# Designing a minibinder for a Dictyostelia PX domain-containing protein

The target is a PX domain-containing protein from Dictyostelia.

Target sequence: MSTPDKKSSTKRIEGDYQEPEYINIIVSDPVRTDDYISYKITTQTTFPEYSQRDFTVRRRYKEFVNLREHLKQKLSEKPKAIKFGELHQLPGNNLSSLFGQGRFEPEFIEERRKGLEQFLNSIANHNFFRFIPFLHKFLQDGEALFL

Starting minibinder sequence: SEERERRIKEAERQVRVLQKVFELFGIKEAREYYELLIKDPDPEIRRRLKKGIKELEEIDKEAQ

The two are predicted to dock like this:
């Protein structure tokens, strides 16, 4: 049984044209609604897990927390397959900006935006997490996702 | 016809992902994945996915 790395750039040219396998996620356009910020999440992908190649949703930070908790639960069900260090951290777990100054400060919003983007790209390209259906729903389904 | 062939090959890749989800997580997760994909408007894709999940359900049933 062969286990080729489908994420590797070494698949660029193989003699016959084959579309590169990739997923790229951009977190952008923070918008304030009352007491929270939502972010636009834009995904472009050729991965077969997804029935569309381009899709967009809006998510708030709390929904990322719920996603990560779900992934953590799935990891605990398969501990031999994945080490704990492979589940990327969320931004802002220890940011002092939460003590009342400014979860709405532009610096905080931009740092969080970058960290959320890194988080999503990490898990969407991970050999285990990329196959979890809740992640697919998180990126495609316009409905709010609460646990 | 070439567009149809591309759609069929894409559906076959999606069935293989369905099988991978079953292998990694089991029948519950495979059903959740199936429900995300079955909304495709192409009836041939829906038929292939439906066949795929049915086969996995039979495998899961026999493993009990």

All structures and binding effects here are computational predictions, with no experimental measurements behind them.

## Variant 1

What does E23K, in the binder's first helix, do relative to the starting design?

It is computed to be favorable. E23 only grazes the target's K78, and K23 has no lasting target contact, so the contacts do not explain the gain. This variant becomes the reference, the best design so far, on which the next is built.

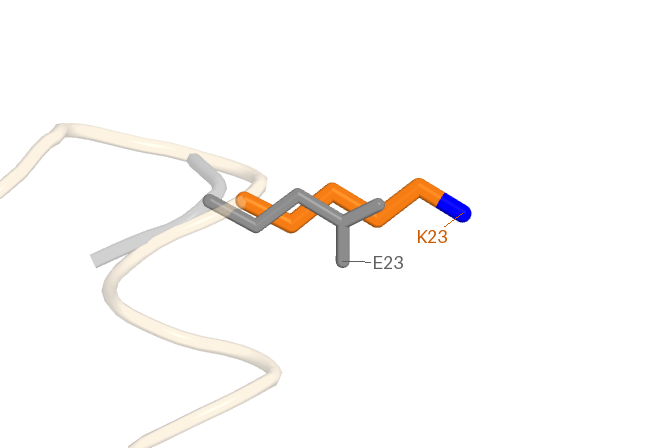
E23K, with no target residue near enough to draw; close-ups show old side chains in gray, new ones in orange and target residues in blue. Dashes in these pictures mark polar contacts in a single prediction; the discussion ignores those that don't recur across predictions.

## Variant 2

How does the binder fare with L24E in helix 1 and D40N in a loop?

The pair is computed to be unfavorable. L24 packs against the target's F131, whereas E24 shows only a backbone hydrogen bond to K78. N40 loses a marginal contact with target S51. Lost hydrophobic packing is the likelier cause, though the substitutions are not separated. The reference stays.

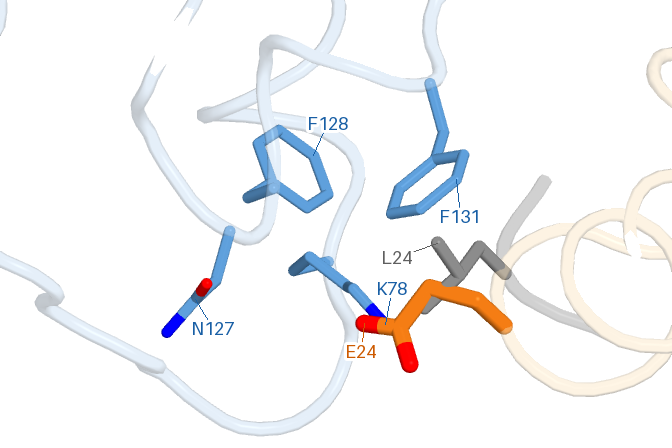
L24E near target K78, N127, F128 and F131.

## Variant 3

What about the opposite charge there, L24K?

This is computed to be strongly unfavorable and is dropped. Leucine's packing on target F131 gives way to a complex that cannot be modelled reliably. Together with variant 2, this suggests that the aromatic surface prefers a nonpolar partner to either charge.

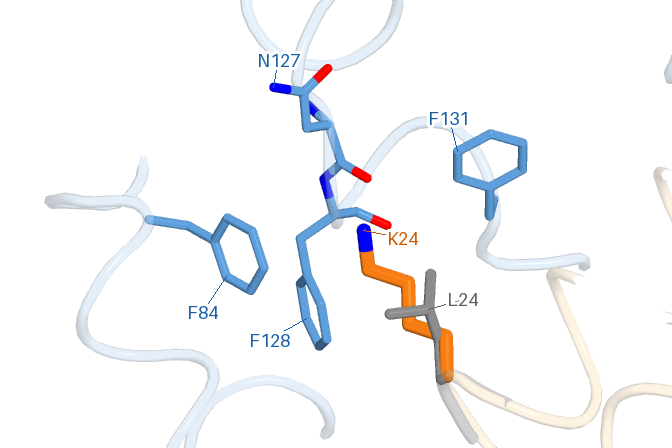
L24K laid onto the reference pose, near target F84, N127, F128 and F131.

## Variant 4

What follows from combining I8L and Q14R in helix 1?

The combination is computed to be favorable and becomes the reference. Neither side chain at binder position 8 keeps contact with the target. Q14 lies against target P48 and hydrogen-bonds to its backbone, while the longer R14 reaches S51. Position 14 is the more plausible source of the gain, but it is not isolated.

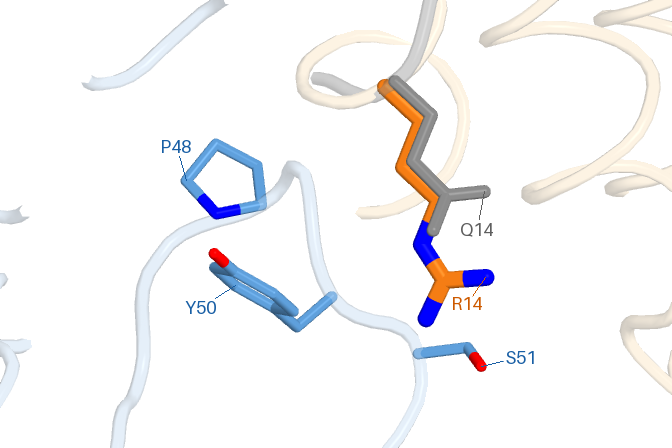
Q14R near target P48, Y50 and S51.

## Variant 5

Does reversing a charge in helix 1 with K9E matter?

It is computed to be neutral, leaving the reference unchanged. K9 skims the target's G15 and D16, and E9 skims Q18 instead. Such glancing contacts probably contribute little with either charge.

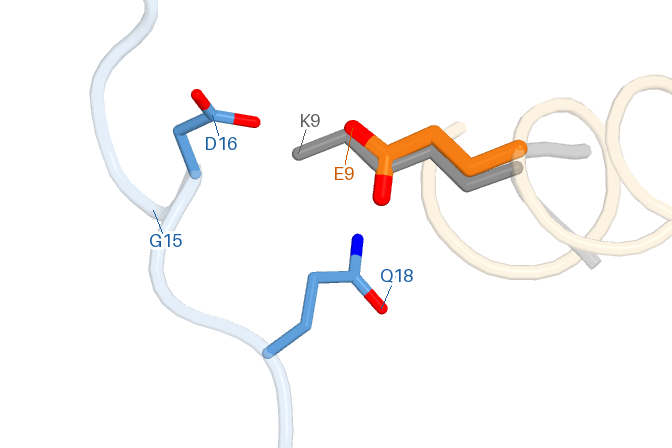
K9E near target G15, D16 and Q18.

## Variant 6

What happens when E32D shortens an acidic side chain in helix 2?

The substitution is computed to be unfavorable and is not kept. Both residues pack against target P133, and binder L36 even gains contact with that proline, so the contacts offer no clear explanation. Aspartate's shorter reach or lower helix propensity may be responsible.

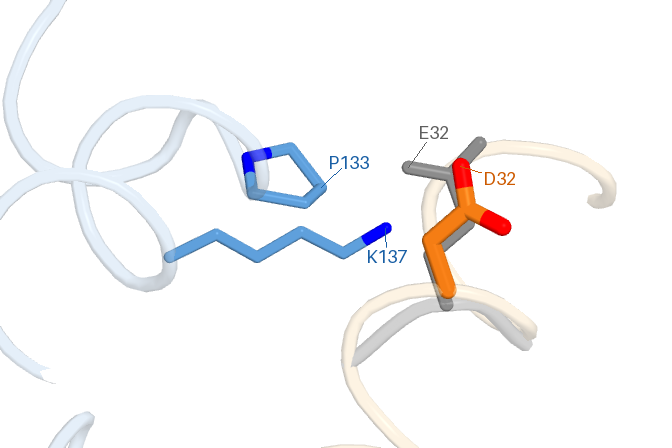
E32D near target P133 and K137.

## Variant 7

What is the effect of E2R in helix 1 together with L36V in helix 2?

Together they are computed to be neutral, and the reference stands. R2 brushes target G15, where E2 had no steady partner. V36 retains leucine's packing on target H136 but not on K137. Elsewhere, binder E32 forms a salt bridge with K137, Y33 hydrogen-bonds to the target's F131 backbone, and R14 leaves S51. These gains and losses may cancel.

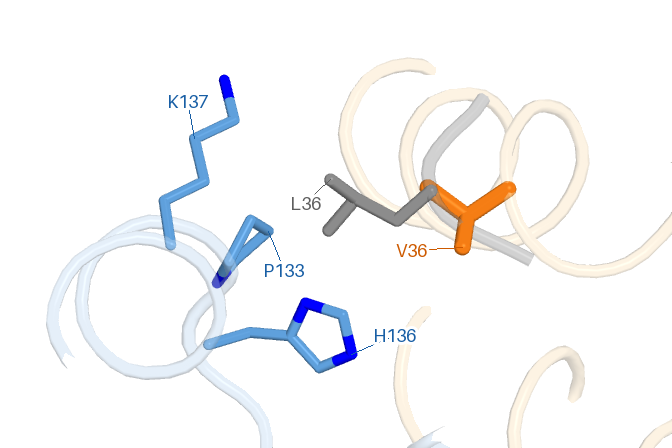
L36V near target P133, H136 and K137.

## Variant 8

How do E10N and V21F, both in helix 1, affect the design?

They are computed to be strongly unfavorable, with no dependable binding pose, and are discarded. In the reference, E10 merely grazes target P48, while V21 packs against F131. A phenyl ring may overcrowd the space valine fills, although this pair cannot establish that.

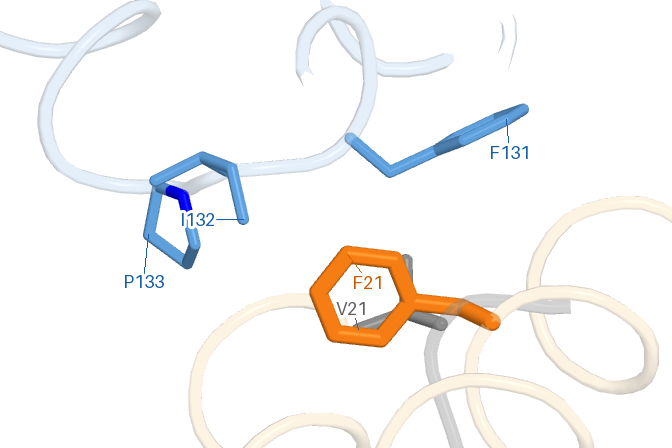
V21F near target F131, I132 and P133.

## Variant 9

What comes of replacing an aromatic residue in helix 2 with Y33L?

This substitution is computed to be strongly favorable and becomes the reference. Y33 contacts target E49, F131, P133 and H136, while L33 keeps only E49. Its neighbors gain, however: binder V17 packs against target F131, L37 against Y50, and E32 forms a salt bridge with K137. Removing the bulky ring may let both helices settle more closely onto the target.

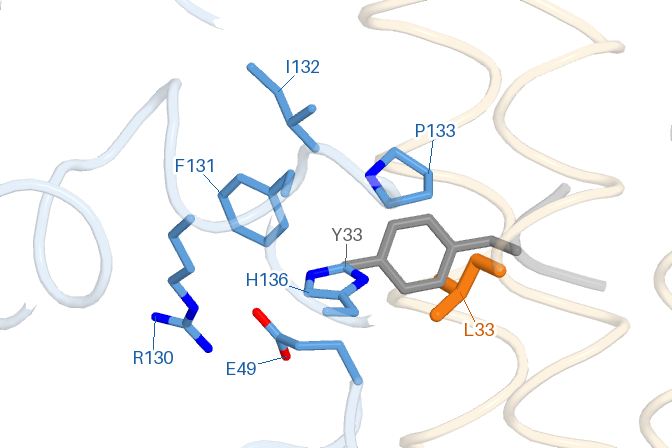
Y33L near target E49, R130, F131, I132, P133 and H136.

## Variant 10

What does a hydrophobic substitution in helix 2, E29I, bring?

It is computed to be strongly unfavorable, so glutamate stays. E29 packs against target K74 and P133 and forms a salt bridge with K74. Isoleucine keeps only the P133 contact, and binder E32 also loses its bridge to K137. Nonpolar packing apparently cannot replace these charge pairs.

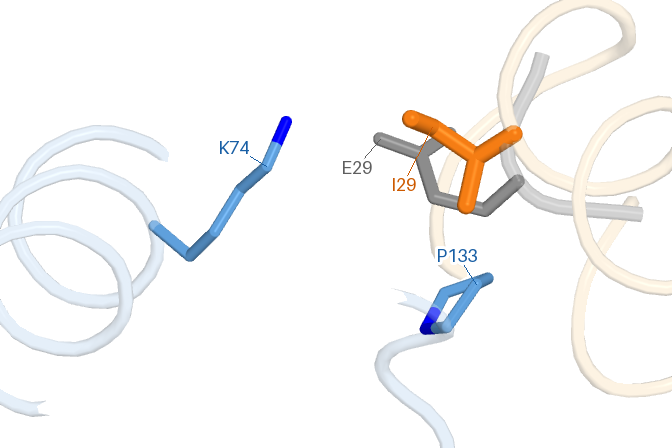
E29I near target K74 and P133.

## Variant 11

How does R14S, in helix 1, compare with the reference?

It is computed to be unfavorable and is set aside. In the current reference, R14 both packs against target P48 and hydrogen-bonds to its backbone. Serine keeps the bond but loses the packing, and a new salt bridge from binder E10 to target R53 does not compensate. Side-chain length seems useful here.

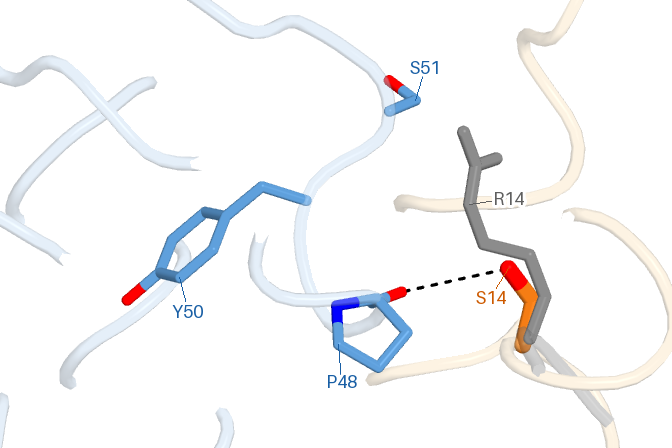
R14S near target P48, Y50 and S51.

## Variant 12

What does V21W do on its own?

The outcome is computed to be strongly unfavorable, and valine is retained. V21 rests against target F131, but with tryptophan no trustworthy pose emerges. This single substitution supports the crowding suspected in variant 8: the site appears too tight for an aromatic ring.

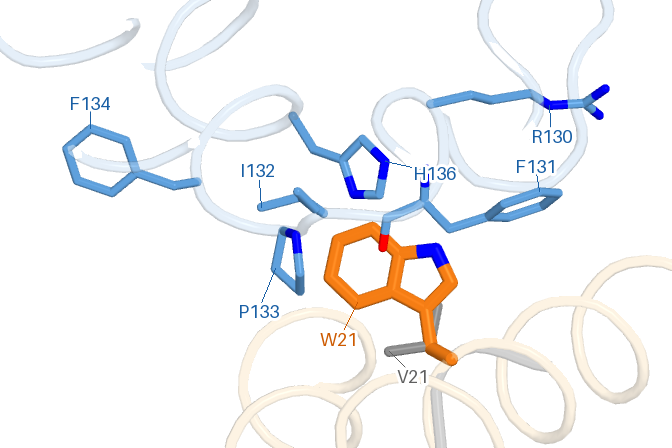
V21W laid onto the reference pose, near target R130, F131, I132, P133, F134 and H136.

## Variant 13

How does an acid at binder position 36, L36D, perform?

L36D is computed to be unfavorable and is not carried forward. Leucine packs against target H136 and K137, whereas aspartate only skims H136 and S51 and forms no salt bridge with the lysine. Binder R14 gains a hydrogen bond to the target's Y50 backbone and L37 reaches S51, but the lost nonpolar packing probably matters more.

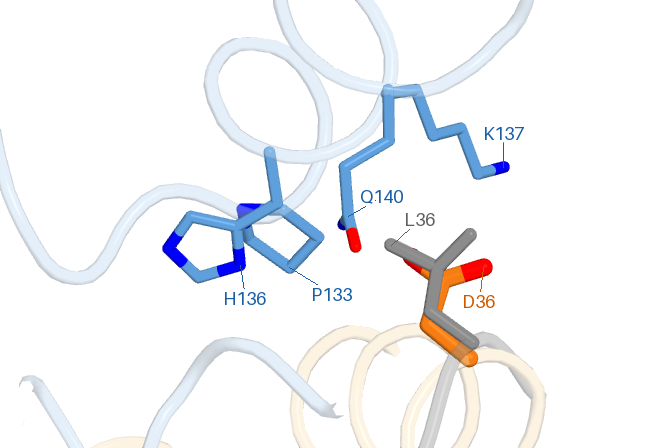
L36D near target P133, H136, K137 and Q140.

## Variant 14

What results from pairing K9E with L36F?

This pairing is computed to be unfavorable, so the reference holds. E9 loses lysine's faint contact with target G15. F36 packs against target K137 and Q140 but leaves H136, and binder E32 loses its salt bridge to K137. Since K9E was neutral on an earlier reference, the larger ring is the likelier cause.

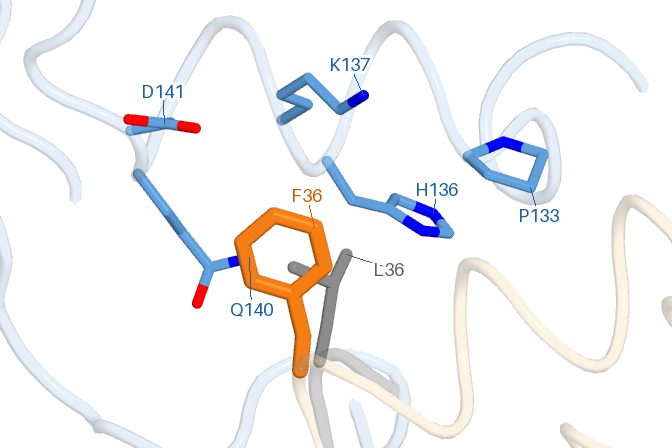
L36F near target P133, H136, K137, Q140 and D141.

## Variant 15

What if E29D keeps the charge but shortens the side chain?

The change is computed to be strongly unfavorable and is dropped. E29 packs against target P133 and pairs with K74, while the aspartate variant has no reliable pose. Read alongside E29I, this suggests that the position needs both negative charge and glutamate's reach.

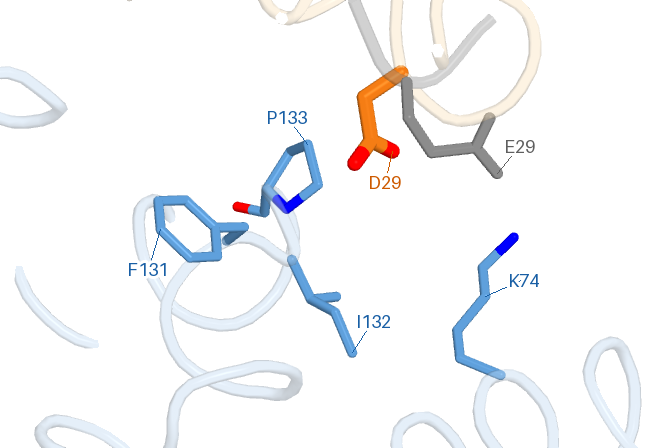
E29D laid onto the reference pose, near target K74, F131, I132 and P133.

## Variant 16

How does R13V, in helix 1, affect the design?

It is computed to be unfavorable, and arginine remains. R13 forms a salt bridge with target E21, hydrogen-bonds to the T46 backbone and packs against P48. Valine preserves only the packing, which suggests that arginine's charged tip contributes to predicted binding.

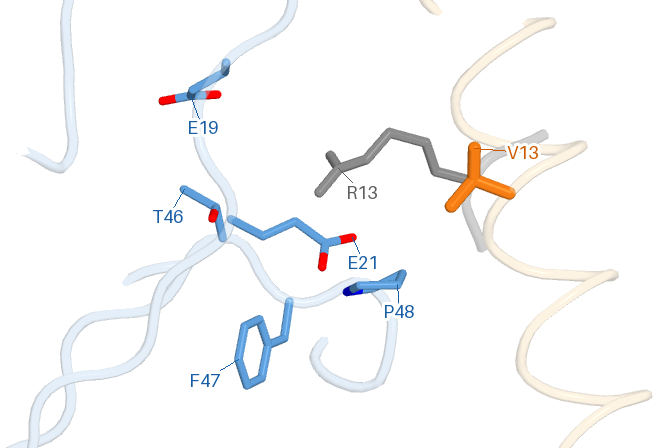
R13V near target E19, E21, T46, F47 and P48.

## Variant 17

Does the conservative R6K, early in helix 1, make a difference?

It is computed to be neutral and is not adopted. Neither side chain holds a steady contact with the target, so exchanging one positive residue for another probably changes little.

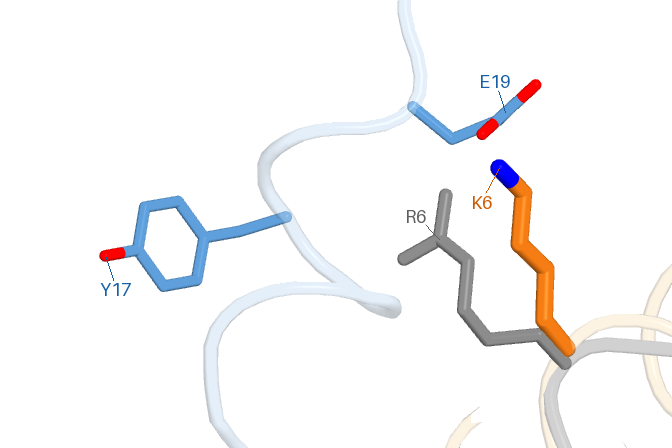
R6K near target Y17 and E19.

## What this target wants from a binder

The best design is variant 9, carrying I8L, Q14R, E23K and Y33L. It is computed to be strongly favorable relative to the start, and its interface is predicted with confidence.

Final minibinder sequence: SEERERRLKEAERRVRVLQKVFKLFGIKEARELYELLIKDPDPEIRRRLKKGIKELEEIDKEAQ

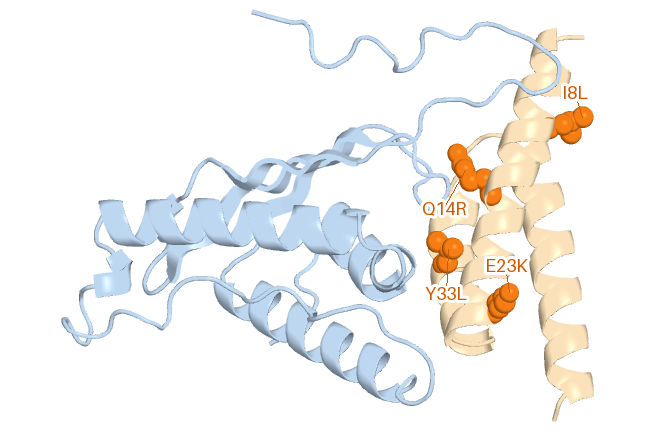
The final complex, with the target in pale blue, the binder in pale orange and side chains that differ from the start as orange spheres.

The predictions favor a snug, largely nonpolar face around target F131, supplied by binder V17, K20, V21, L24 and F25, with F25 also covering target F128 and I132. Position 21 appears to need a small side chain and position 24 a hydrophobic one; the others were not varied. On helix 2, leucine is favored over tyrosine at position 33, where it meets target E49 beside binder L37. A medium-sized aliphatic residue suits position 36, against target H136 and K137.

Around this core, the predictions favor long charged side chains. Binder R13 pairs with target E21, R14 lies along P48, and E29 and E32 flank P133 while reaching K74 and K137, respectively.

They disfavor aromatic rings at binder positions 21, 33 and probably 36, charge at 24, aspartate at 29, 32 or 36, loss of the acid at 29, and short side chains at 13 or 14.